The target is a hemerythrin HHE cation binding domain-containing protein from Moraxellaceae.

Target sequence: MNLIEALNQSHKNIRSLGEKLANCADTEQQLALFAELWQQFFLHEHAEEQIAFQLMVKKDISNQQFTDKTLQYAVDEHHYFEQFVENIALMPPNRPECYKLMQELVLQLDSHMKHEEAYIFPRLTEQLNDEQNERLTAQYLHALKLK

Starting minibinder: PPKTPRQVGRELRAAIDRGEPEAVVEAILRELVRALIREEASPVQIDLVVFVKTGPRYVDRARRIAAL

Co-folded model of the target and the binder:
């Protein structure tokens, strides 16, 4: 498995949890699924920034200004999602508004991940040789398991 | 009035970002857990809020604090 495949697998796993959440009527299970979804996204977004985005900042020779802006937009969205999740976490979970906000976040995370797949991952692919890909993939997968 | 979970959560994140000593971070973590308990947060809510602010690093410690 290479780095792009690992990143896409994380997106697939997060989408799968979003679908389970959308089909769940039990309030306690909704919160538990949401917490698991956020844990996976949080570890993914931090590993992505430390590993993939750092490489792109250093090595993108085609358009540095476009790359910097595109990556900063993604990082700004990561910070926004963290605030959004805190607001949900501080809300009584049995309120209909809580579940509605969870679903709203899932839709926004999906849009965010689609943007990365369209505009970030292809450029990342262009910048990796085989040795870098192997090494960074191992680092990324290790970061997903941090405790 | 006592600090809200939101206020203490911001202090916790700021202390971690500054690289404050573990003892300082843990004192703020205890304050956060107590604030959440005052607002009747469930164990899952406490875990989630702590995870949002610290990642996985302090979740187990928050659970131990909440059990007291």
């Amino acid at each position: 498995m290479n780095l792009i495949e690992a990143l896409n697998q994380s997106h697939k796993n997060i989408r799968s949890l979003g679908e389970k959440l959308a089909n769940c009527a039990d309030t306690e299970q909704q919160l538990a699924l949401f917490a698991e979804l956020w844990q996976q996204f949080f570890l993914h977004e931090h590993a992505e920034e430390q590993i993939a985005f750092q490489l792109m900042v250093k090595k993108d020779i085609s358009n540095q200004q476009f790359t910097d802006k595109t990556l900063q937009y993604a990082v700004d969205e990561h910070h926004y999602f963290e605030q959004f999740v805190e607001n949900i976490a501080l809300m009584p979970p049995n309120r209909p508004e809580c579940y509605k906000l969870m679903q709203e976040l899932v839709l926004q995370l999906d849009s965010h991940m689609k943007h990365e797949e369209a505009y970030i991952f292809p450029r990342l692919t262009e910048q990796l040789n085989d040795e870098q890909n192997e090494r960074l993939t191992a680092q990324y997968l290790h970061a997903l398991k941090l405790k | 009035p006592p600090k809200t979970p939101r206020q203490v959560g911001r202090e916790l994140r700021a202390a971690i970002d500054r690289g404050e000593p573990e003892a300082v971070v843990e004192a703020i973590l205890r304050e956060l857990v107590r604030a959440l308990i005052r607002e009747e947060a469930s164990p899952v809510q406490i875990d989630l809020v702590v995870f949002v602010k610290t990642g996985p690093r302090y979740v187990d410690r928050a659970r131990r604090i909440a059990a007291l």

Every structure and binding outcome here comes from computation, with no experimental measurement behind it.

The first trial makes the edit V59Q, and the design ranks about the same. Position 59 lies in the binder's fourth helix, where neither valine nor glutamine keeps a steady contact with the target. Trading a nonpolar side chain for a polar one probably matters little this far from the interface. The starting sequence remains the working design.

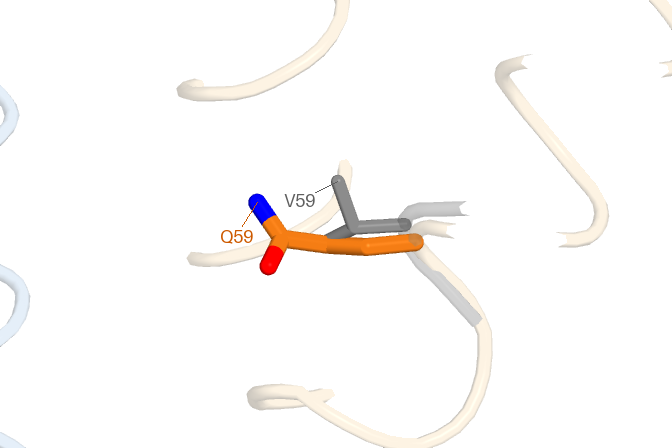
V59Q, with no target residue near enough to draw; close-ups show the old side chain in gray, the new one in orange and target residues in blue. Dashes in these pictures mark polar contacts in a single prediction; a bond that most other predictions lack is treated as absent in the text.

I65R, farther along the same helix, leaves predicted binding essentially unchanged. Neither side chain has a lasting contact with the target, although the pose shifts. Binder R13 gains a salt bridge to target E86, while binder R6 lets go of target N87 and L90, and binder Q45 leaves target P93. These changes may offset one another, and the edit is not kept.

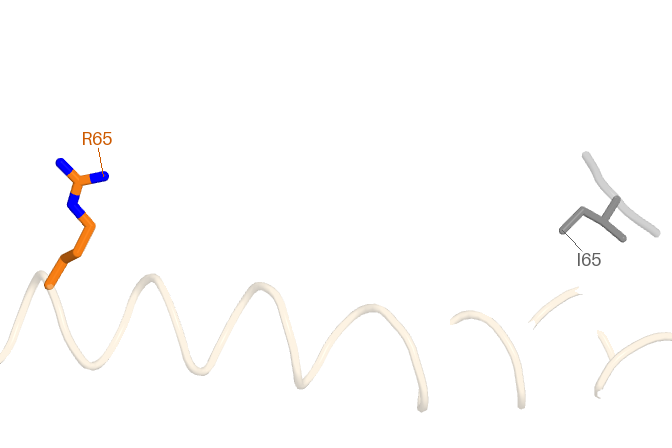
I65R, with the old binder laid onto the new pose and no target residue close enough to draw.

With Q45L, in the binder's third helix, the ranking holds roughly level. Glutamine hydrogen-bonds to the backbone of target A89 and M91 and rests against P93. Leucine cannot make those bonds and only grazes target L31 and A89. Nearby, binder V44 picks up target A32, among other small rearrangements. The glutamine's hydrogen bonds appear dispensable here, but replacing it offers no advantage, so it stays.

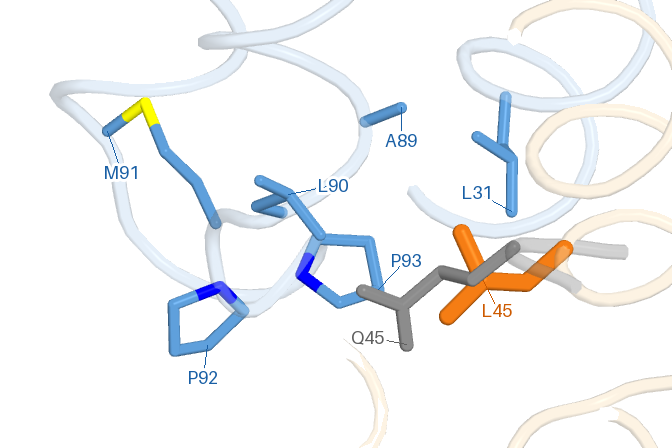
Q45L beside target L31, A89, L90, M91 and P93.

P5N is predicted to impair binding. Proline, in the binder's first helix, lies against target L90, and asparagine does too; the only contact lost is between binder Q45 and target P93. That does little to explain the result. Possibly the rigid, nonpolar proline suits both the start of a helix and a neighboring leucine better than a polar amide does. P5 is retained.

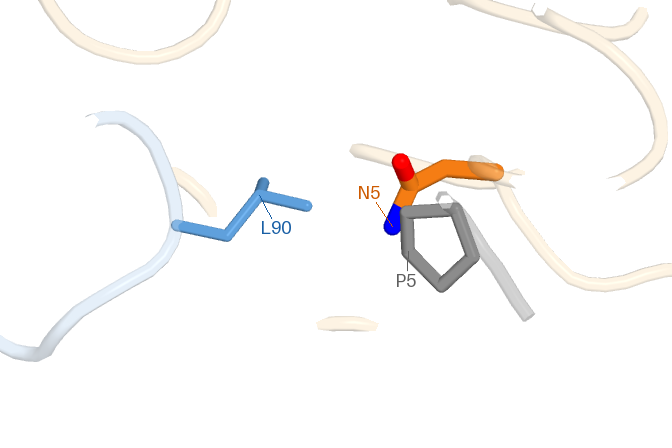
P5N next to target L90.

Next comes V52K, which ranks far worse. Valine sits in the third helix, against target V85 and E86. With lysine there, the binder has no reliably predicted placement, so new contacts cannot be read. A positive charge might seem a natural partner for E86, but the long, charged side chain probably fits poorly in a space that holds a compact, nonpolar one. The edit is dropped.

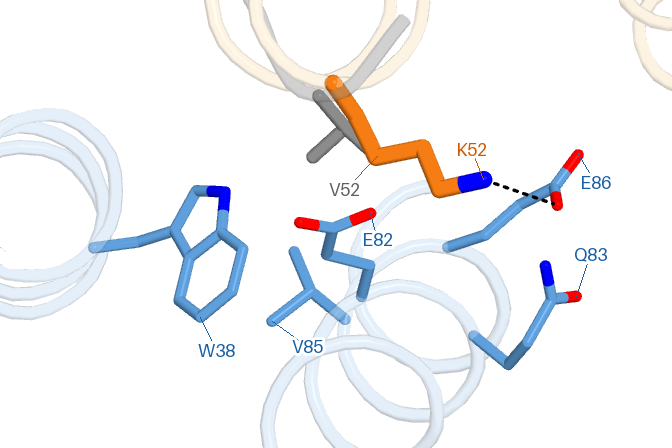
V52K among target W38, E82, Q83, V85 and E86.

F51S makes little difference to predicted binding. The phenylalanine, also in the third helix, spreads across target W38, Q39, F42 and L43. Serine keeps the contact with Q39 and has a backbone hydrogen bond to W38, while binder R6 gains a salt bridge to target E86. These polar contacts may compensate for the lost ring, or the ring may contribute less than its size suggests. The working design keeps F51.

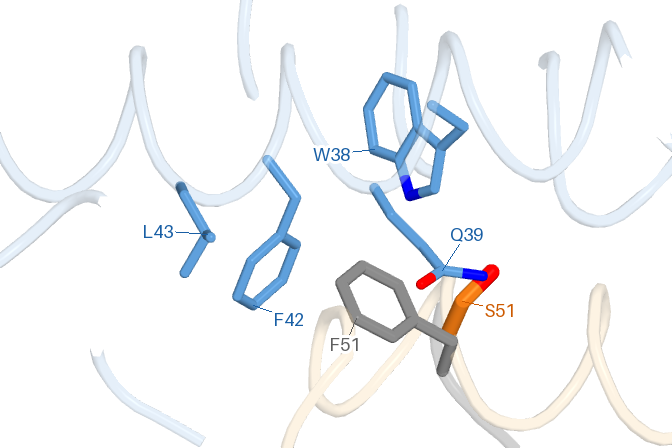
F51S with target W38, Q39, F42 and L43.

Back in the first helix, R6H ranks about even with the working design. Arginine hydrogen-bonds to target N87 and leans on L90, whereas histidine keeps only the L90 contact. Binder R13 meanwhile forms a salt bridge with target E86. In this setting the bond to N87 seems to be one the interface can spare, and the edit is not carried forward.

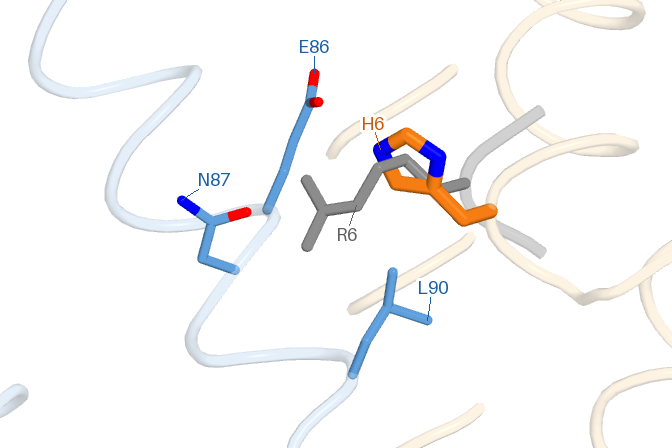
R6H near target E86, N87 and L90.

L48F is predicted to improve binding. From the third helix, leucine reaches into a hydrophobic pocket lined by target F34, A35, W38, V85 and A89. Phenylalanine touches all of these and extends to L31. Its neighbors adjust too, with binder V44 meeting target A32 and binder Q45 meeting target L31, and binder R13 pairs with target E86. The larger, flat ring likely fills the pocket more completely. L48F enters the working design.

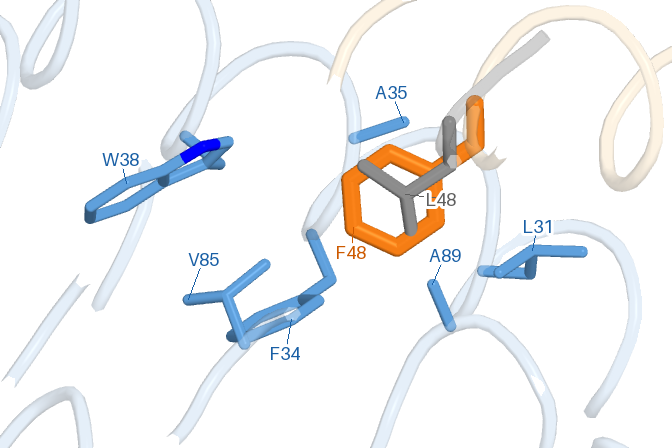
L48F among target L31, F34, A35, W38, V85 and A89.

On that background, K53F ranks better. The lysine, in the third helix, forms a salt bridge with target E86. Phenylalanine gives that up and instead lies against target E86 and L90, while binder R6 and R10 both gain salt bridges to E86. A plausible reading is that the ring covers nonpolar surface while the first helix's arginines take over the charge pairing. The working design now carries L48F/K53F.

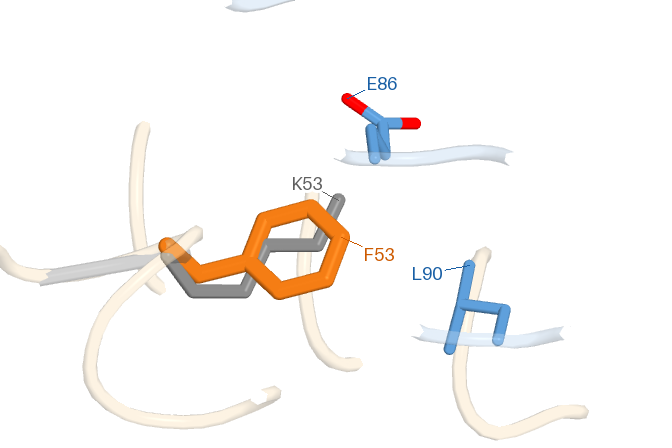
K53F beside target E86 and L90.

The edit R6L ranks worse. At this point the arginine makes a salt bridge to target E86 as well as its hydrogen bond to N87 and its contact with L90. Leucine preserves only the last of these, and binder Q45 also loses its bonds to the target backbone. Histidine was tolerated here before R6 had the salt bridge, which suggests that the position has become more important in the current design. R6 stays.

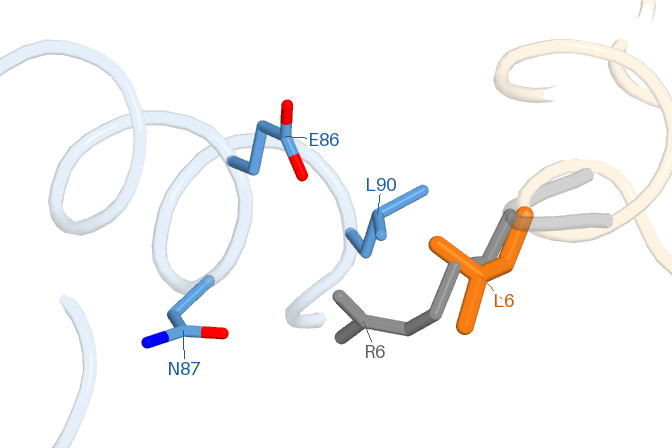
R6L with target E86, N87 and L90.

R57Y has no clear effect on predicted binding. Position 57 is in the loop after the binder's third helix, where arginine just brushes target K147. Tyrosine makes similarly faint contact with L146 and K147. Removing a positive charge near a lysine might sound helpful, but this residue seems too peripheral for it to count. The working design is unchanged.

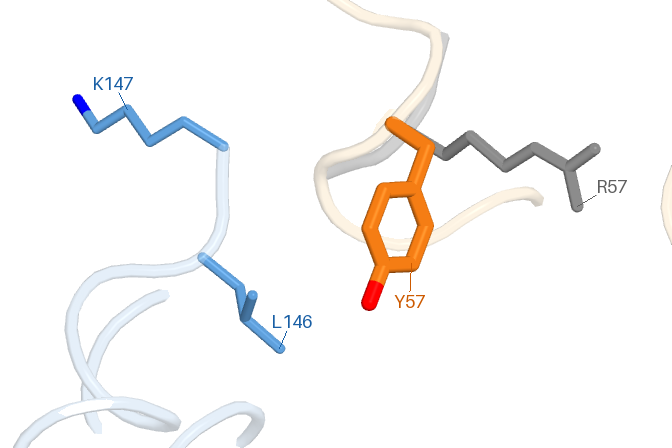
R57Y near target L146 and K147.

Another edit at position 6, R6N, is predicted to impair binding. Asparagine stays in touch with target L90 but keeps neither the salt bridge to E86 nor the hydrogen bond to N87. Binder Q45 again loses its bonds to the target backbone. Since a polar and a nonpolar replacement both fall short in this design, arginine's reach and positive charge are probably what matter. The edit is set aside.

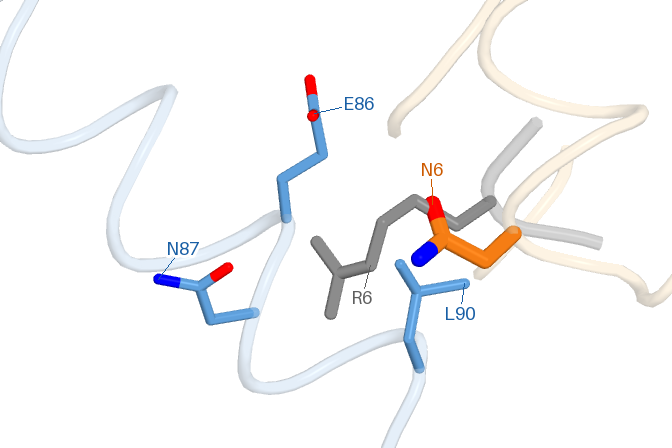
R6N alongside target E86, N87 and L90.

F48D ranks much worse. Where phenylalanine fills the hydrophobic pocket, aspartate makes only glancing contact with target L31 and A35. Binder V44 and Q45 also come away from target L31. The short acid likely leaves the pocket underfilled and puts a charge among nonpolar side chains, where it is costly to shed water. F48 remains.

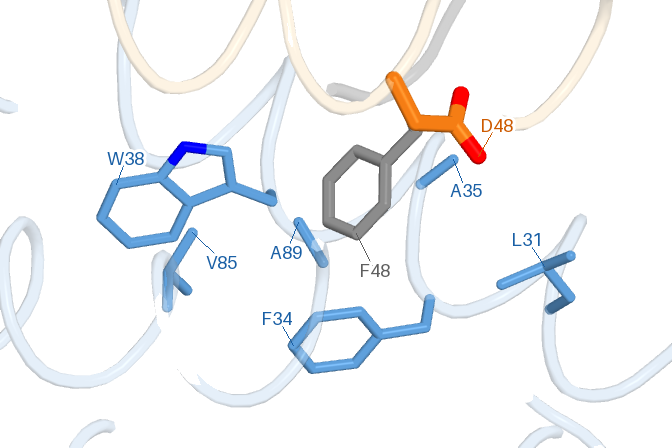
F48D amid target L31, F34, A35, W38, V85 and A89.

For F48W, the prediction is sharply impaired binding. Tryptophan touches the same pocket residues as phenylalanine, so its own contacts do not account for the drop. Elsewhere, binder R6 loses its salt bridge to target E86, binder V44 leaves target L31, and binder Q45 loses its bond to target A89. The bulkier ring system may overfill the pocket and nudge the binder out of position. Phenylalanine is kept.

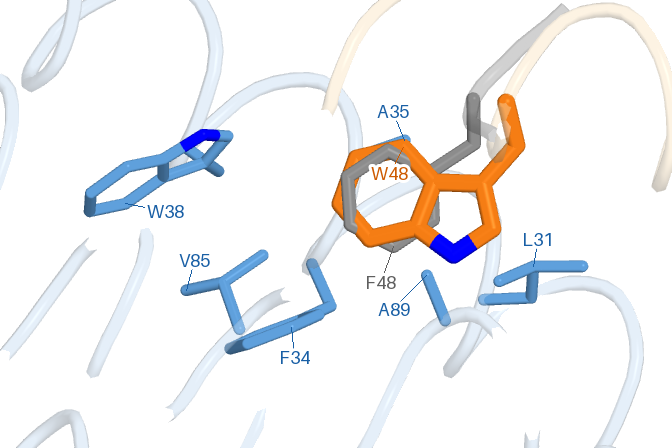
F48W amid target L31, F34, A35, W38, V85 and A89.

Q45H leaves the ranking about where it was. Like glutamine, histidine touches target L31 and hydrogen-bonds to the backbone of A89. It gives up the bond to M91 and adds contact with P93. Together with the earlier leucine, this suggests that position 45 accepts quite different side chains. The working design stays with Q45.

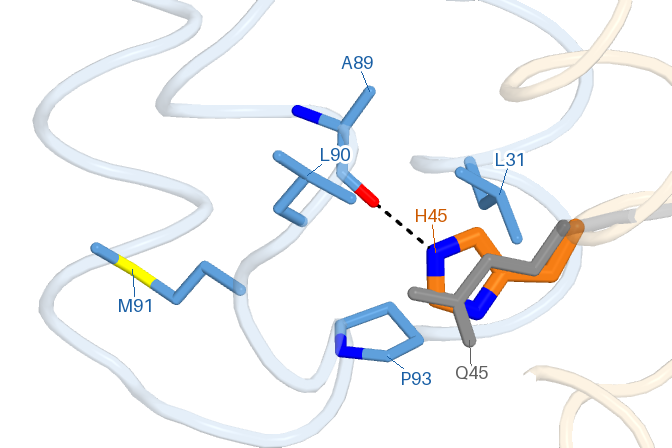
Q45H beside target L31, A89, L90, M91 and P93.

V49F is predicted to impair binding severely. Valine, in the third helix, sits against target A89 and L90, and phenylalanine reaches no new partner. Meanwhile binder R6 loses both its salt bridge to target E86 and its hydrogen bond to N87, and binder Q45 loses its bond to target A89. The ring is probably too bulky for this spot and disturbs the contacts around it. The edit is discarded.

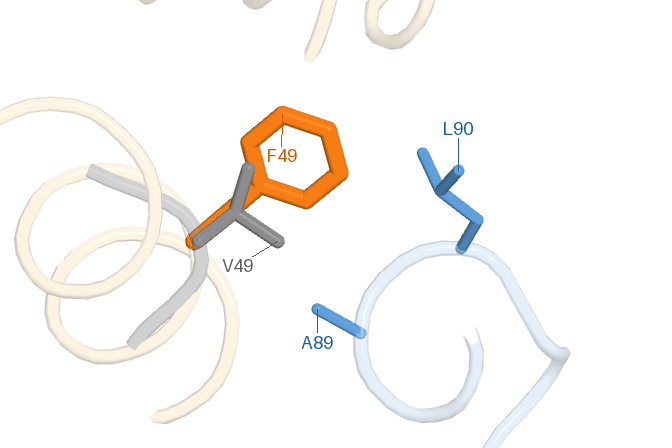
V49F next to target A89 and L90.

The best design overall is the starting minibinder with L48F/K53F. It ranks far better than the start, and its interface is predicted with confidence.

Final sequence: PPKTPRQVGRELRAAIDRGEPEAVVEAILRELVRALIREEASPVQIDFVVFVFTGPRYVDRARRIAAL

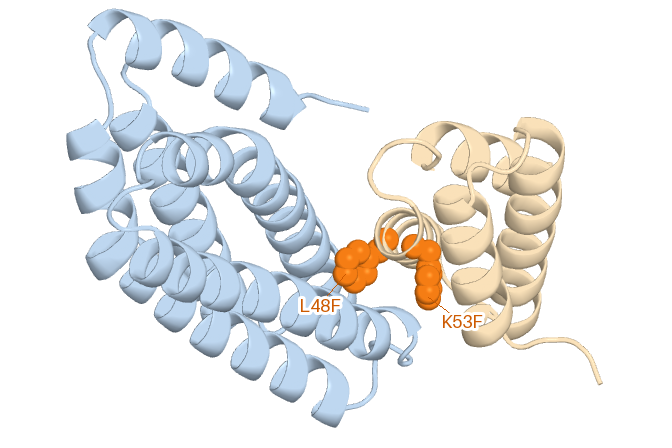
The whole final complex, with the target in pale blue, the binder in pale orange and the side chains that differ from the start as orange spheres.

For this target, the predictions favor a helix that presents hydrophobic side chains of carefully matched size. Binder position 48 anchors it in the pocket formed by target L31, F34, A35, W38, V85 and A89, where phenylalanine ranks above leucine and far above aspartate or tryptophan. Position 53 also favors phenylalanine, against target E86 and L90. Positions 49 and 52 do best with their compact valines, so avoid a bulky ring at 49 and a long, charged side chain at 52.

In the first helix, the predictions favor keeping P5 beside target L90, and keeping R6, which joins R10 and R13 in pairing with target E86. With that salt bridge in place, avoid shorter, uncharged replacements at position 6. Binder positions 45, 51, 57, 59 and 65 tolerate the substitutions tried, but none of those is predicted to improve binding.